Redesigning a minibinder for a helix-turn-helix transcriptional regulator

The binder covers a surface of this helix-turn-helix transcriptional regulator built from several helices and the loops between them. Oily and aromatic side chains lie there among amides, histidines and positively charged groups. The binder is an 80-residue helical miniprotein. All structures and binding effects described here come from computation, and none has been measured.

Target sequence: MVLVCTSGVISDRLRELMRQQHITQRSLASEIGLSFQLLNAKLHGRANYTSRDLVRIADFFDVSLDYLTGRSNYAKPLEVA

Starting binder: NEEFEELDDEELEAMPWFKKQQPLMDKYYDILFADFLAQNPDLVAKAKKLGGLELELAFNDYWESIADKIFEIIDEEIAQ

Backbone model:
Amino acid sequence: MVLVCTSGVISDRLRELMRQQHITQRSLASEIGLSFQLLNAKLHGRANYTSRDLVRIADFFDVSLDYLTGRSNYAKPLEVA
Amino acid sequence: NEEFEELDDEELEAMPWFKKQQPLMDKYYDILFADFLAQNPDLVAKAKKLGGLELELAFNDYWESIADKIFEIIDEEIAQ
Repeated sequence: MVLVCTSGVISDRLRELMRQQHITQRSLASEIGLSFQLLNAKLHGRANYTSRDLVRIADFFDVSLDYLTGRSNYAKPLEVA
Repeated sequence: NEEFEELDDEELEAMPWFKKQQPLMDKYYDILFADFLAQNPDLVAKAKKLGGLELELAFNDYWESIADKIFEIIDEEIAQ
């Protein structure tokens, strides 16, 4: 198991989600409470994602944190009855 | 595998390199966007009629295609 989630894995999955839903970096930054400059720096590996970022991104795209961080290939969290 | 300590956004934004980077990113973003508009009048005309999403997506793709070079330029300017 990889203990360190690199910004590269998160960025790759985030780019895919943005492409699928036709979301620009500027629009996403506004939705998750980041400046464009800060989001762009994170996407290009010049800054790391915080836990708050990951939660907000996962909530916006309706995917699991495990998917976003590379721990799962399932995009949606499993519902537990 | 790299070991990174997570910085919160306030700590990151306080770092000298990040403070120097932000205005340079704004500068090059604005310059490149203005040039992109000038080079793509059909997209601008569509944006006036249909809204700017197609234009914004096209510029997002363009920015991403050259961002590594822009960061190299910014890093050299910061190093001065």

At the start, the binder's helix 1 rests on target L38, helix 2 lies along target F36, Q37 and N40, and helix 4 reaches from target H22 and T24 to H44 and R46. Each design makes one or more swaps in the current lead, the best binder so far, and is compared with it.

Problem: Describe how a design with D to S at position 9 and W to Y at position 17 is predicted to bind compared with the starting binder.

Solution: About equally well, so the start remains the current lead. In helix 1, serine gives up aspartate's packing on target L38 and salt bridge to K42, but also removes a negative charge near target D53. In helix 2, tyrosine only grazes target R46, where tryptophan packs. Losses and gains may cancel.

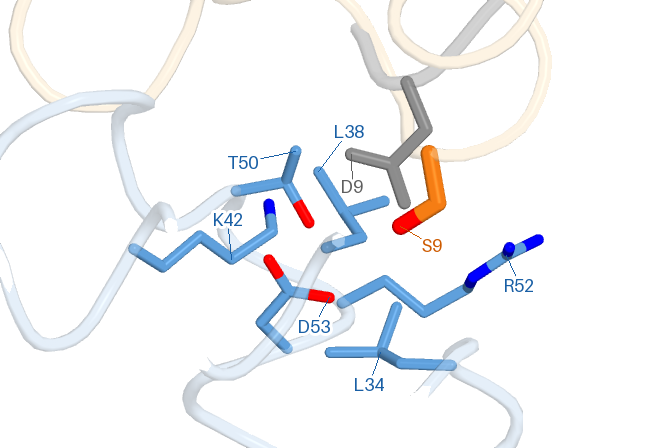
D to S at position 9 near target L38, K42 and D53, with the old side chain gray, the new one orange and target residues blue. Here and below, any dashes link polar atoms that lie close in one sampled model; only those that persist from model to model count as bonds in the text.

Problem: Assess whether M to H at position 25 damages predicted binding.

Solution: It doesn't; modelled binding holds steady, and the swap is not kept. This helix 2 methionine packs on target Q37 and N40. Histidine packs on F36 and N40 and hydrogen-bonds to N40, apparently an even trade.

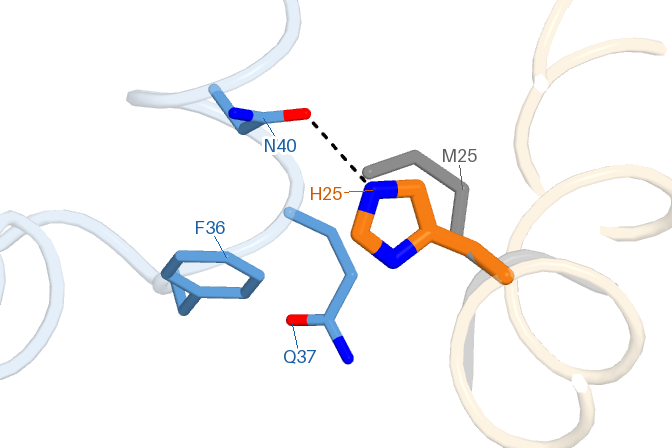
M to H at position 25, with target F36, Q37 and N40.

Problem: After Q to A at position 22, does predicted binding go down?

Solution: No, it goes up, and this design becomes the current lead. Glutamine in helix 2 packs on target Q37, which alanine hardly reaches. Elsewhere, binder W63 gains packing and a hydrogen bond with target N40, though binder Q21 and M25 lose contacts. A small, helix-favoring residue may let the binder settle better.

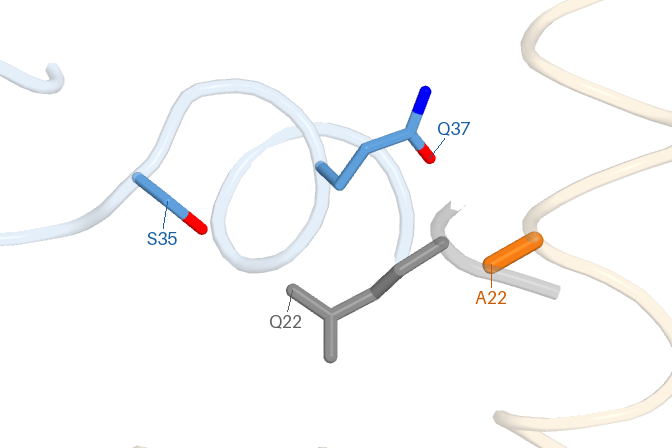
Q to A at position 22, with target S35 and Q37.

Problem: Is predicted binding preserved, improved or reduced following E to R at position 56?

Solution: Reduced, so the current lead stays. Both side chains only brush target T24 from helix 4, but binder N60 loses its packing on T24 and binder E64 its packing on target R15. Replacing a negative charge with a positive one near target R26 may be the cause.

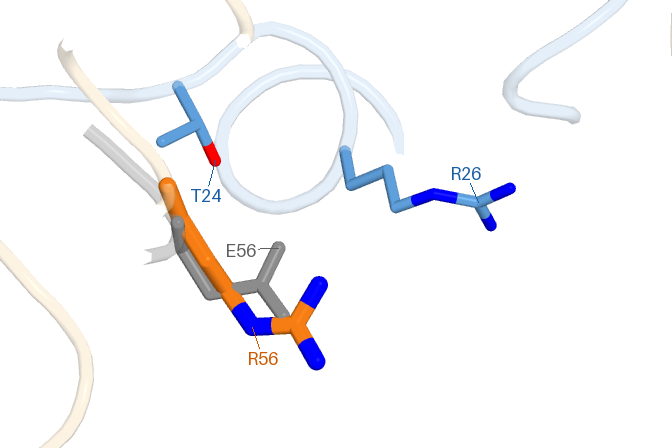
E to R at position 56, with target T24 and R26.

Problem: Can you tell whether N to I at position 1, E to S at 56, E to Q at 64 and E to Y at 72 together improve or worsen predicted binding?

Solution: They worsen it and are dropped. In helix 4, glutamine 64 still packs on target R15 but, lacking a charge, loses glutamate's salt bridge. That is the likeliest cost, though it is not tested alone. The other swapped positions have little or no target contact.

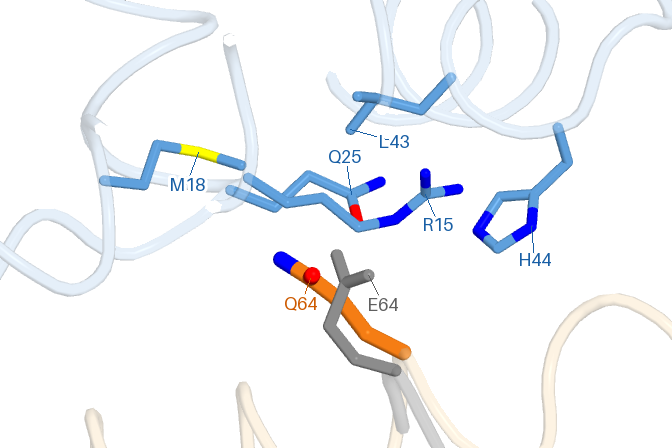
E to Q at position 64, with target R15, Q25 and H44.

Problem: Would you expect D to S at position 9 with E to D at position 64 to destabilise the complex?

Solution: No, the complex is predicted to be more stable, and both swaps enter the current lead. Aspartate 64 keeps the salt bridge to target R15, adds hydrogen bonds to Q25 and H44, and packs on H44. Serine 9 loosens its contact with target L38. The shorter acid plausibly fits this polar site better, but the swaps share the credit.

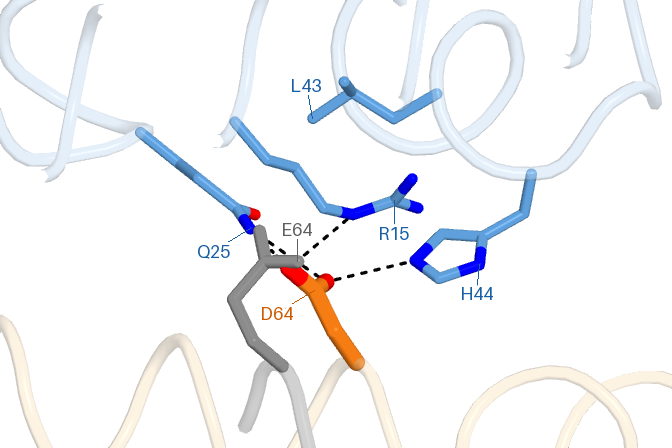
E to D at position 64, with target R15, Q25 and H44.

Problem: Describe how a design with F to Y at position 4, F to H at 18, A to L at 22 and D to G at 26 is predicted to bind relative to the current lead.

Solution: Far more weakly, and it is set aside. The binder shifts on the target. In helix 2, histidine 18 leaves phenylalanine's place on target Q37 and L38 for A47, leucine 22 now packs on that pair, and glycine 26 loses the hydrogen bond to Q37. Loop position 4 loses target S51. Glycine also tends to weaken helices, so several causes are possible.

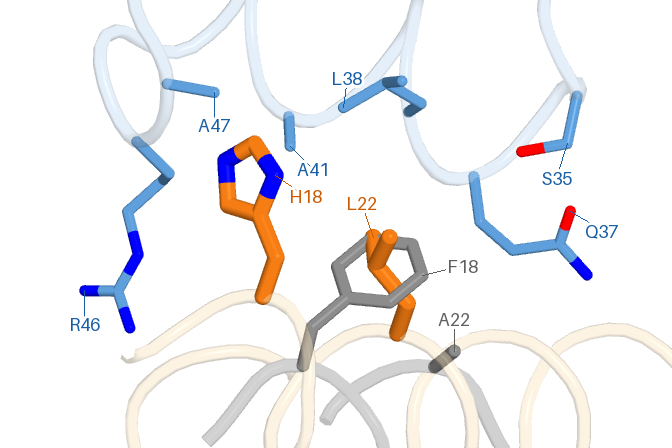
F to H at position 18 and A to L at position 22, with target Q37, L38 and A47.

Problem: Assess whether N to M at position 1 damages predicted binding.

Solution: It does; modelled binding suffers, and the swap is dropped. Neither residue at the binder's tip holds any steady target contact. Binder E56 loses its hold on target T24, but the contacts do not explain how so distant a swap matters.

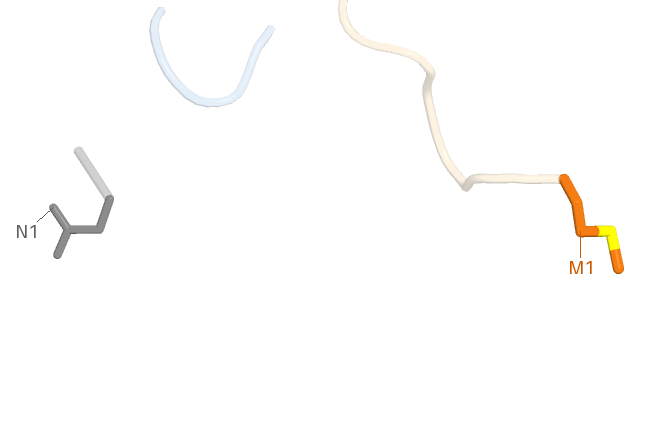
N to M at position 1, with the old binder laid onto the new pose and no target residue near enough to draw.

Problem: After E to M at position 13 and N to F at position 60, does predicted binding go down?

Solution: Yes, sharply, so neither swap is kept. Methionine in helix 1 loses glutamate's hydrogen bond to target S35. Phenylalanine in helix 4 packs on target Q25 and F36 but cannot make asparagine's hydrogen bond to the Q25 backbone. Added oily surface seems a poor substitute for these polar links.

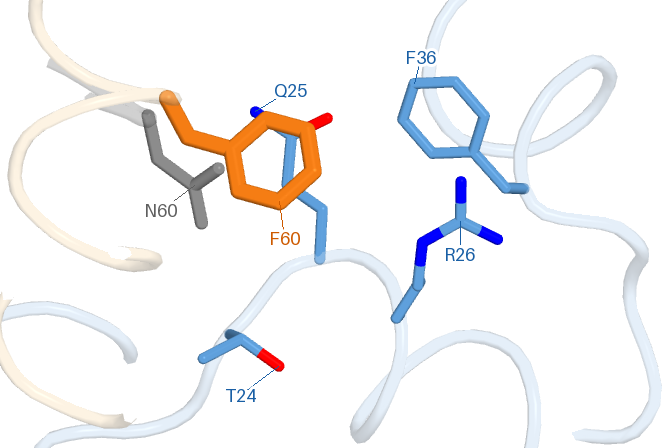
N to F at position 60, with target T24, Q25 and F36.

Problem: Is predicted binding preserved, improved or reduced following F to H at position 18, E to T at 56, N to H at 60 and F to L at 71?

Solution: Greatly reduced, and the current lead stands. The variant has no reliable placement on the target, so its contacts cannot be read. In the current lead, F18 packs on target Q37 and L38, E56 and N60 hydrogen-bond to target T24 and Q25, and F71 packs on target H44 and R46. Disturbing them all may leave too little to anchor the binder.

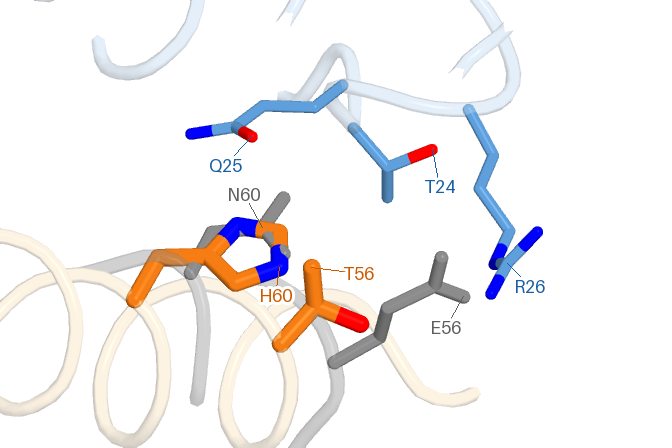
N to H at position 60 and E to T at position 56, laid onto the earlier design's pose, with target T24, Q25 and R26.

Problem: Can you tell whether L to E at position 57 with F to M at position 71 improves or worsens predicted binding?

Solution: The pair worsens it greatly and is dropped. No dependable binding arrangement emerges. In helix 4, leucine 57 packs on target H22, I23 and T24, where a charge may be costly to bury. Methionine 71 lacks the flat ring that lies against target H44 and R46. Either swap could be responsible.

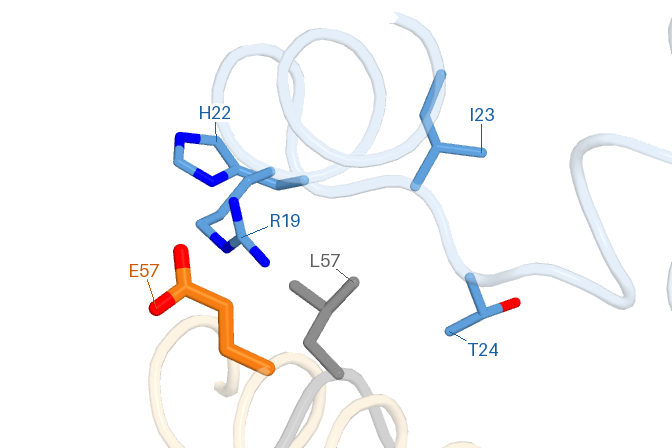
L to E at position 57, with target H22, I23 and T24.

Problem: Would you expect D to Y at position 8, Y to M at 29, N to L at 60 and F to W at 71 to destabilise the complex?

Solution: Yes, severely in the prediction, and the current lead is unchanged. Again the binder's placement is uncertain. Loop residue D8 only skims target T50, but the other swaps remove a ring from target F36, take away the hydrogen-bond partner of the Q25 backbone, and enlarge the ring beside H44 and R46. Their effects cannot be separated.

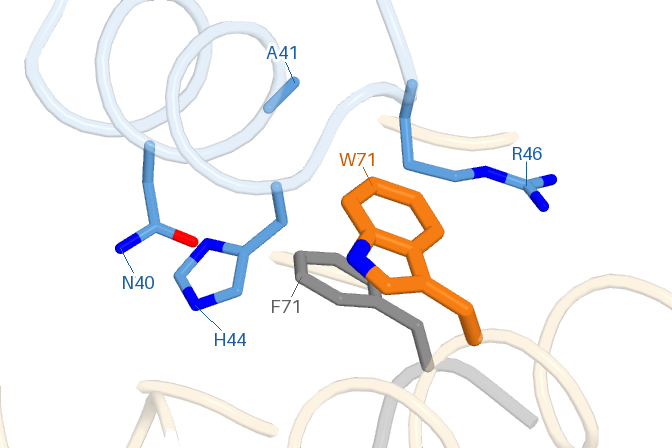
F to W at position 71, with target N40, H44 and R46.

Problem: Describe how the design with L to I at position 12 is predicted to bind compared with the current lead.

Solution: More tightly, and it takes over as the current lead. Both side chains pack on target L38 from helix 1. Isoleucine branches closer to the backbone and may fit that oily spot better, although no new contact accounts for the gain.

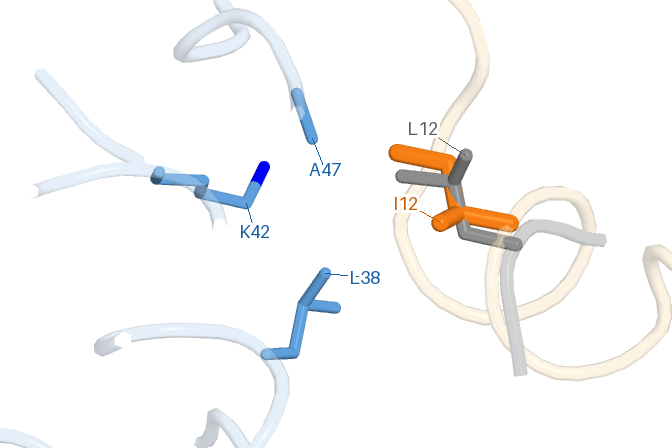
L to I at position 12, with target L38, K42 and A47.

Problem: Assess whether E to M at position 13, F to H at 18, D to T at 68 and D to S at 75 damage predicted binding.

Solution: They do, heavily, and none is kept. The binder shifts. Methionine 13 packs on target L34, S35 and L38 but loses the hydrogen bond to S35, which histidine 18 picks up while still packing on Q37 and L38. In helix 4, position 68 remains marginal, and serine 75 loses the salt bridge to target R46. Binder Q21 and D26 also lose their hydrogen bonds to target R46 and Q37, and new contacts near target K42, R52 and D53 apparently cannot compensate.

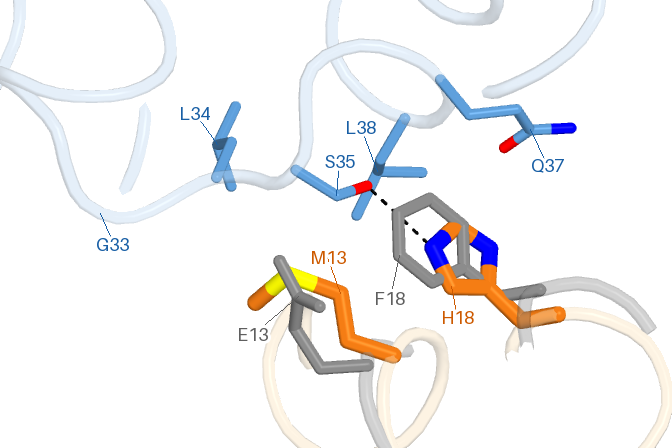
F to H at position 18 and E to M at position 13, with the old binder laid onto the new pose beside target S35, Q37 and L38.

Problem: After F to Y at position 4, P to K at 23, Y to W at 29 and N to D at 60, does predicted binding go down?

Solution: No, it rises, and all these swaps join the current lead. Positions 4 and 23 have no steady target contact before or after. Tryptophan 29 packs on target F36 as tyrosine does, and aspartate 60 keeps asparagine's packing and backbone hydrogen bond at target Q25. A broader ring, a charged hydrogen-bond acceptor or the removal of proline from helix 2 might each help, but the unchanged contacts cannot say which.

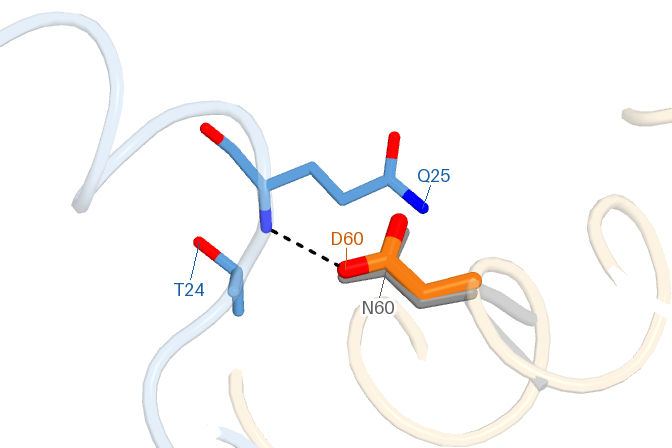
N to D at position 60, with target T24 and Q25.

Problem: Is predicted binding preserved, improved or reduced following E to I at position 3, D to N at 8, L to Y at 53 and D to H at 60?

Solution: Strongly reduced, so the design is discarded. Loop positions 3 and 8 have little or no target contact, while tyrosine 53 in helix 4 gains packing on target H22 and T24. Histidine 60 still packs on and hydrogen-bonds to target Q25, but aspartate's backbone bond is gone. That loss, or shedding negative charge near an arginine-rich surface, may contribute.

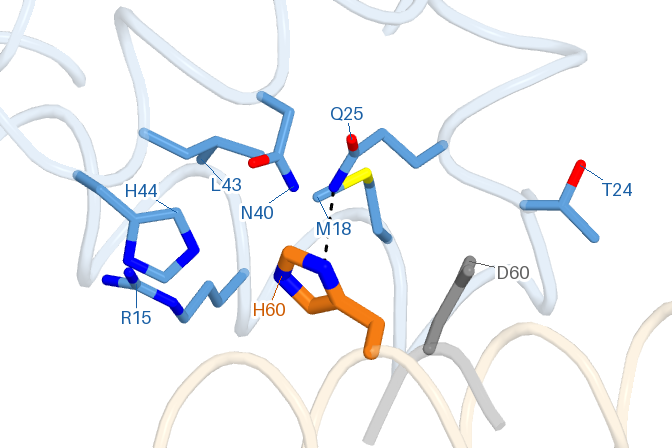
D to H at position 60, with target T24, Q25 and N40.

Problem: Can you tell whether M to R at position 25 improves or worsens predicted binding?

Solution: It worsens it greatly, and methionine stays. Methionine packs on target F36, Q37 and N40, whereas arginine barely reaches Q37, N40 and A41. Binder Q21 also loses its hydrogen bond to target R46. Since histidine is tolerated in an earlier design, the trouble is probably arginine's length and charge rather than polarity alone.

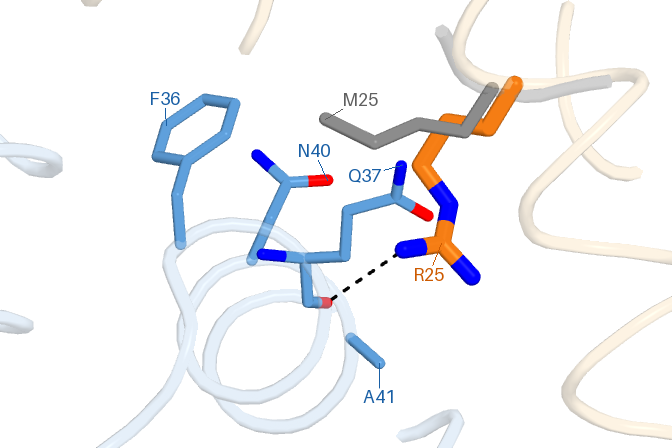
M to R at position 25, with target F36, Q37, N40 and A41.

Problem: Would you expect L to A at position 7 to destabilise the complex?

Solution: No, predicted stability stays about the same, and the swap is not adopted. This loop leucine only grazes target T50, so alanine, with no steady contact, seems to give up little.

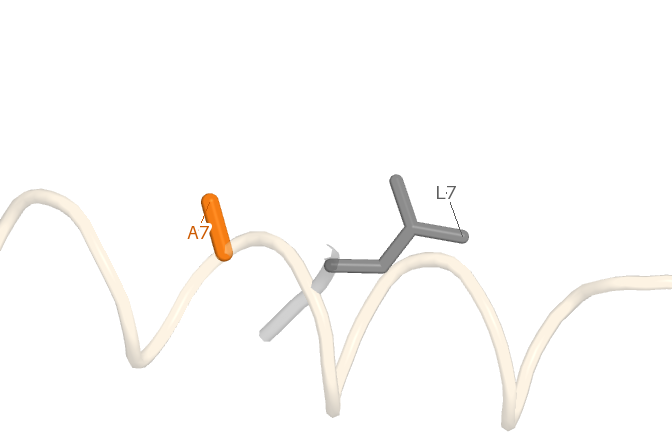
L to A at position 7, with the old binder laid onto the new pose and no target residue near enough to draw.

The best design overall carries F to Y at position 4, D to S at 9, L to I at 12, Q to A at 22, P to K at 23, Y to W at 29, N to D at 60 and E to D at 64. It is predicted to bind far better than the start, with a confidently modelled interface.

Final binder: NEEYEELDSEEIEAMPWFKKQAKLMDKYWDILFADFLAQNPDLVAKAKKLGGLELELAFDDYWDSIADKIFEIIDEEIAQ

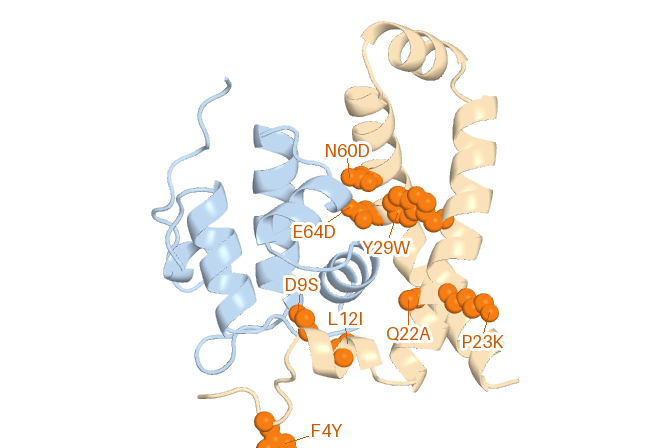
The whole final complex, with the target pale blue, the binder pale orange and the side chains that differ from the start as orange spheres.

The predictions favor a binder whose helix 4 offers acids to the target's arginines and polar groups. Binder D64 meets target R15, Q25 and H44, D60 takes the Q25 backbone, E56 bonds to T24, and D61 and D75 pair with R19 and R46. Between them, binder L57 packs on target H22 and T24, W63 on N40, and F71 on H44 and R46.

On helices 1 and 2, the predictions favor isoleucine at 12 and phenylalanine at 18 against target L38, a small alanine at 22 beside Q37, methionine or perhaps histidine at 25, and an aromatic ring at 29 against F36. Binder E13, Q21 and D26 add hydrogen bonds to target S35, R46 and Q37.

The clearest swaps to avoid at the interface are arginine at 25 or 56, each predicted to weaken binding on its own. Removing the charge at 64, putting a bulky or oily residue at 60, and replacing E13, F18, L57 or F71 also accompany predicted losses, though always alongside other swaps.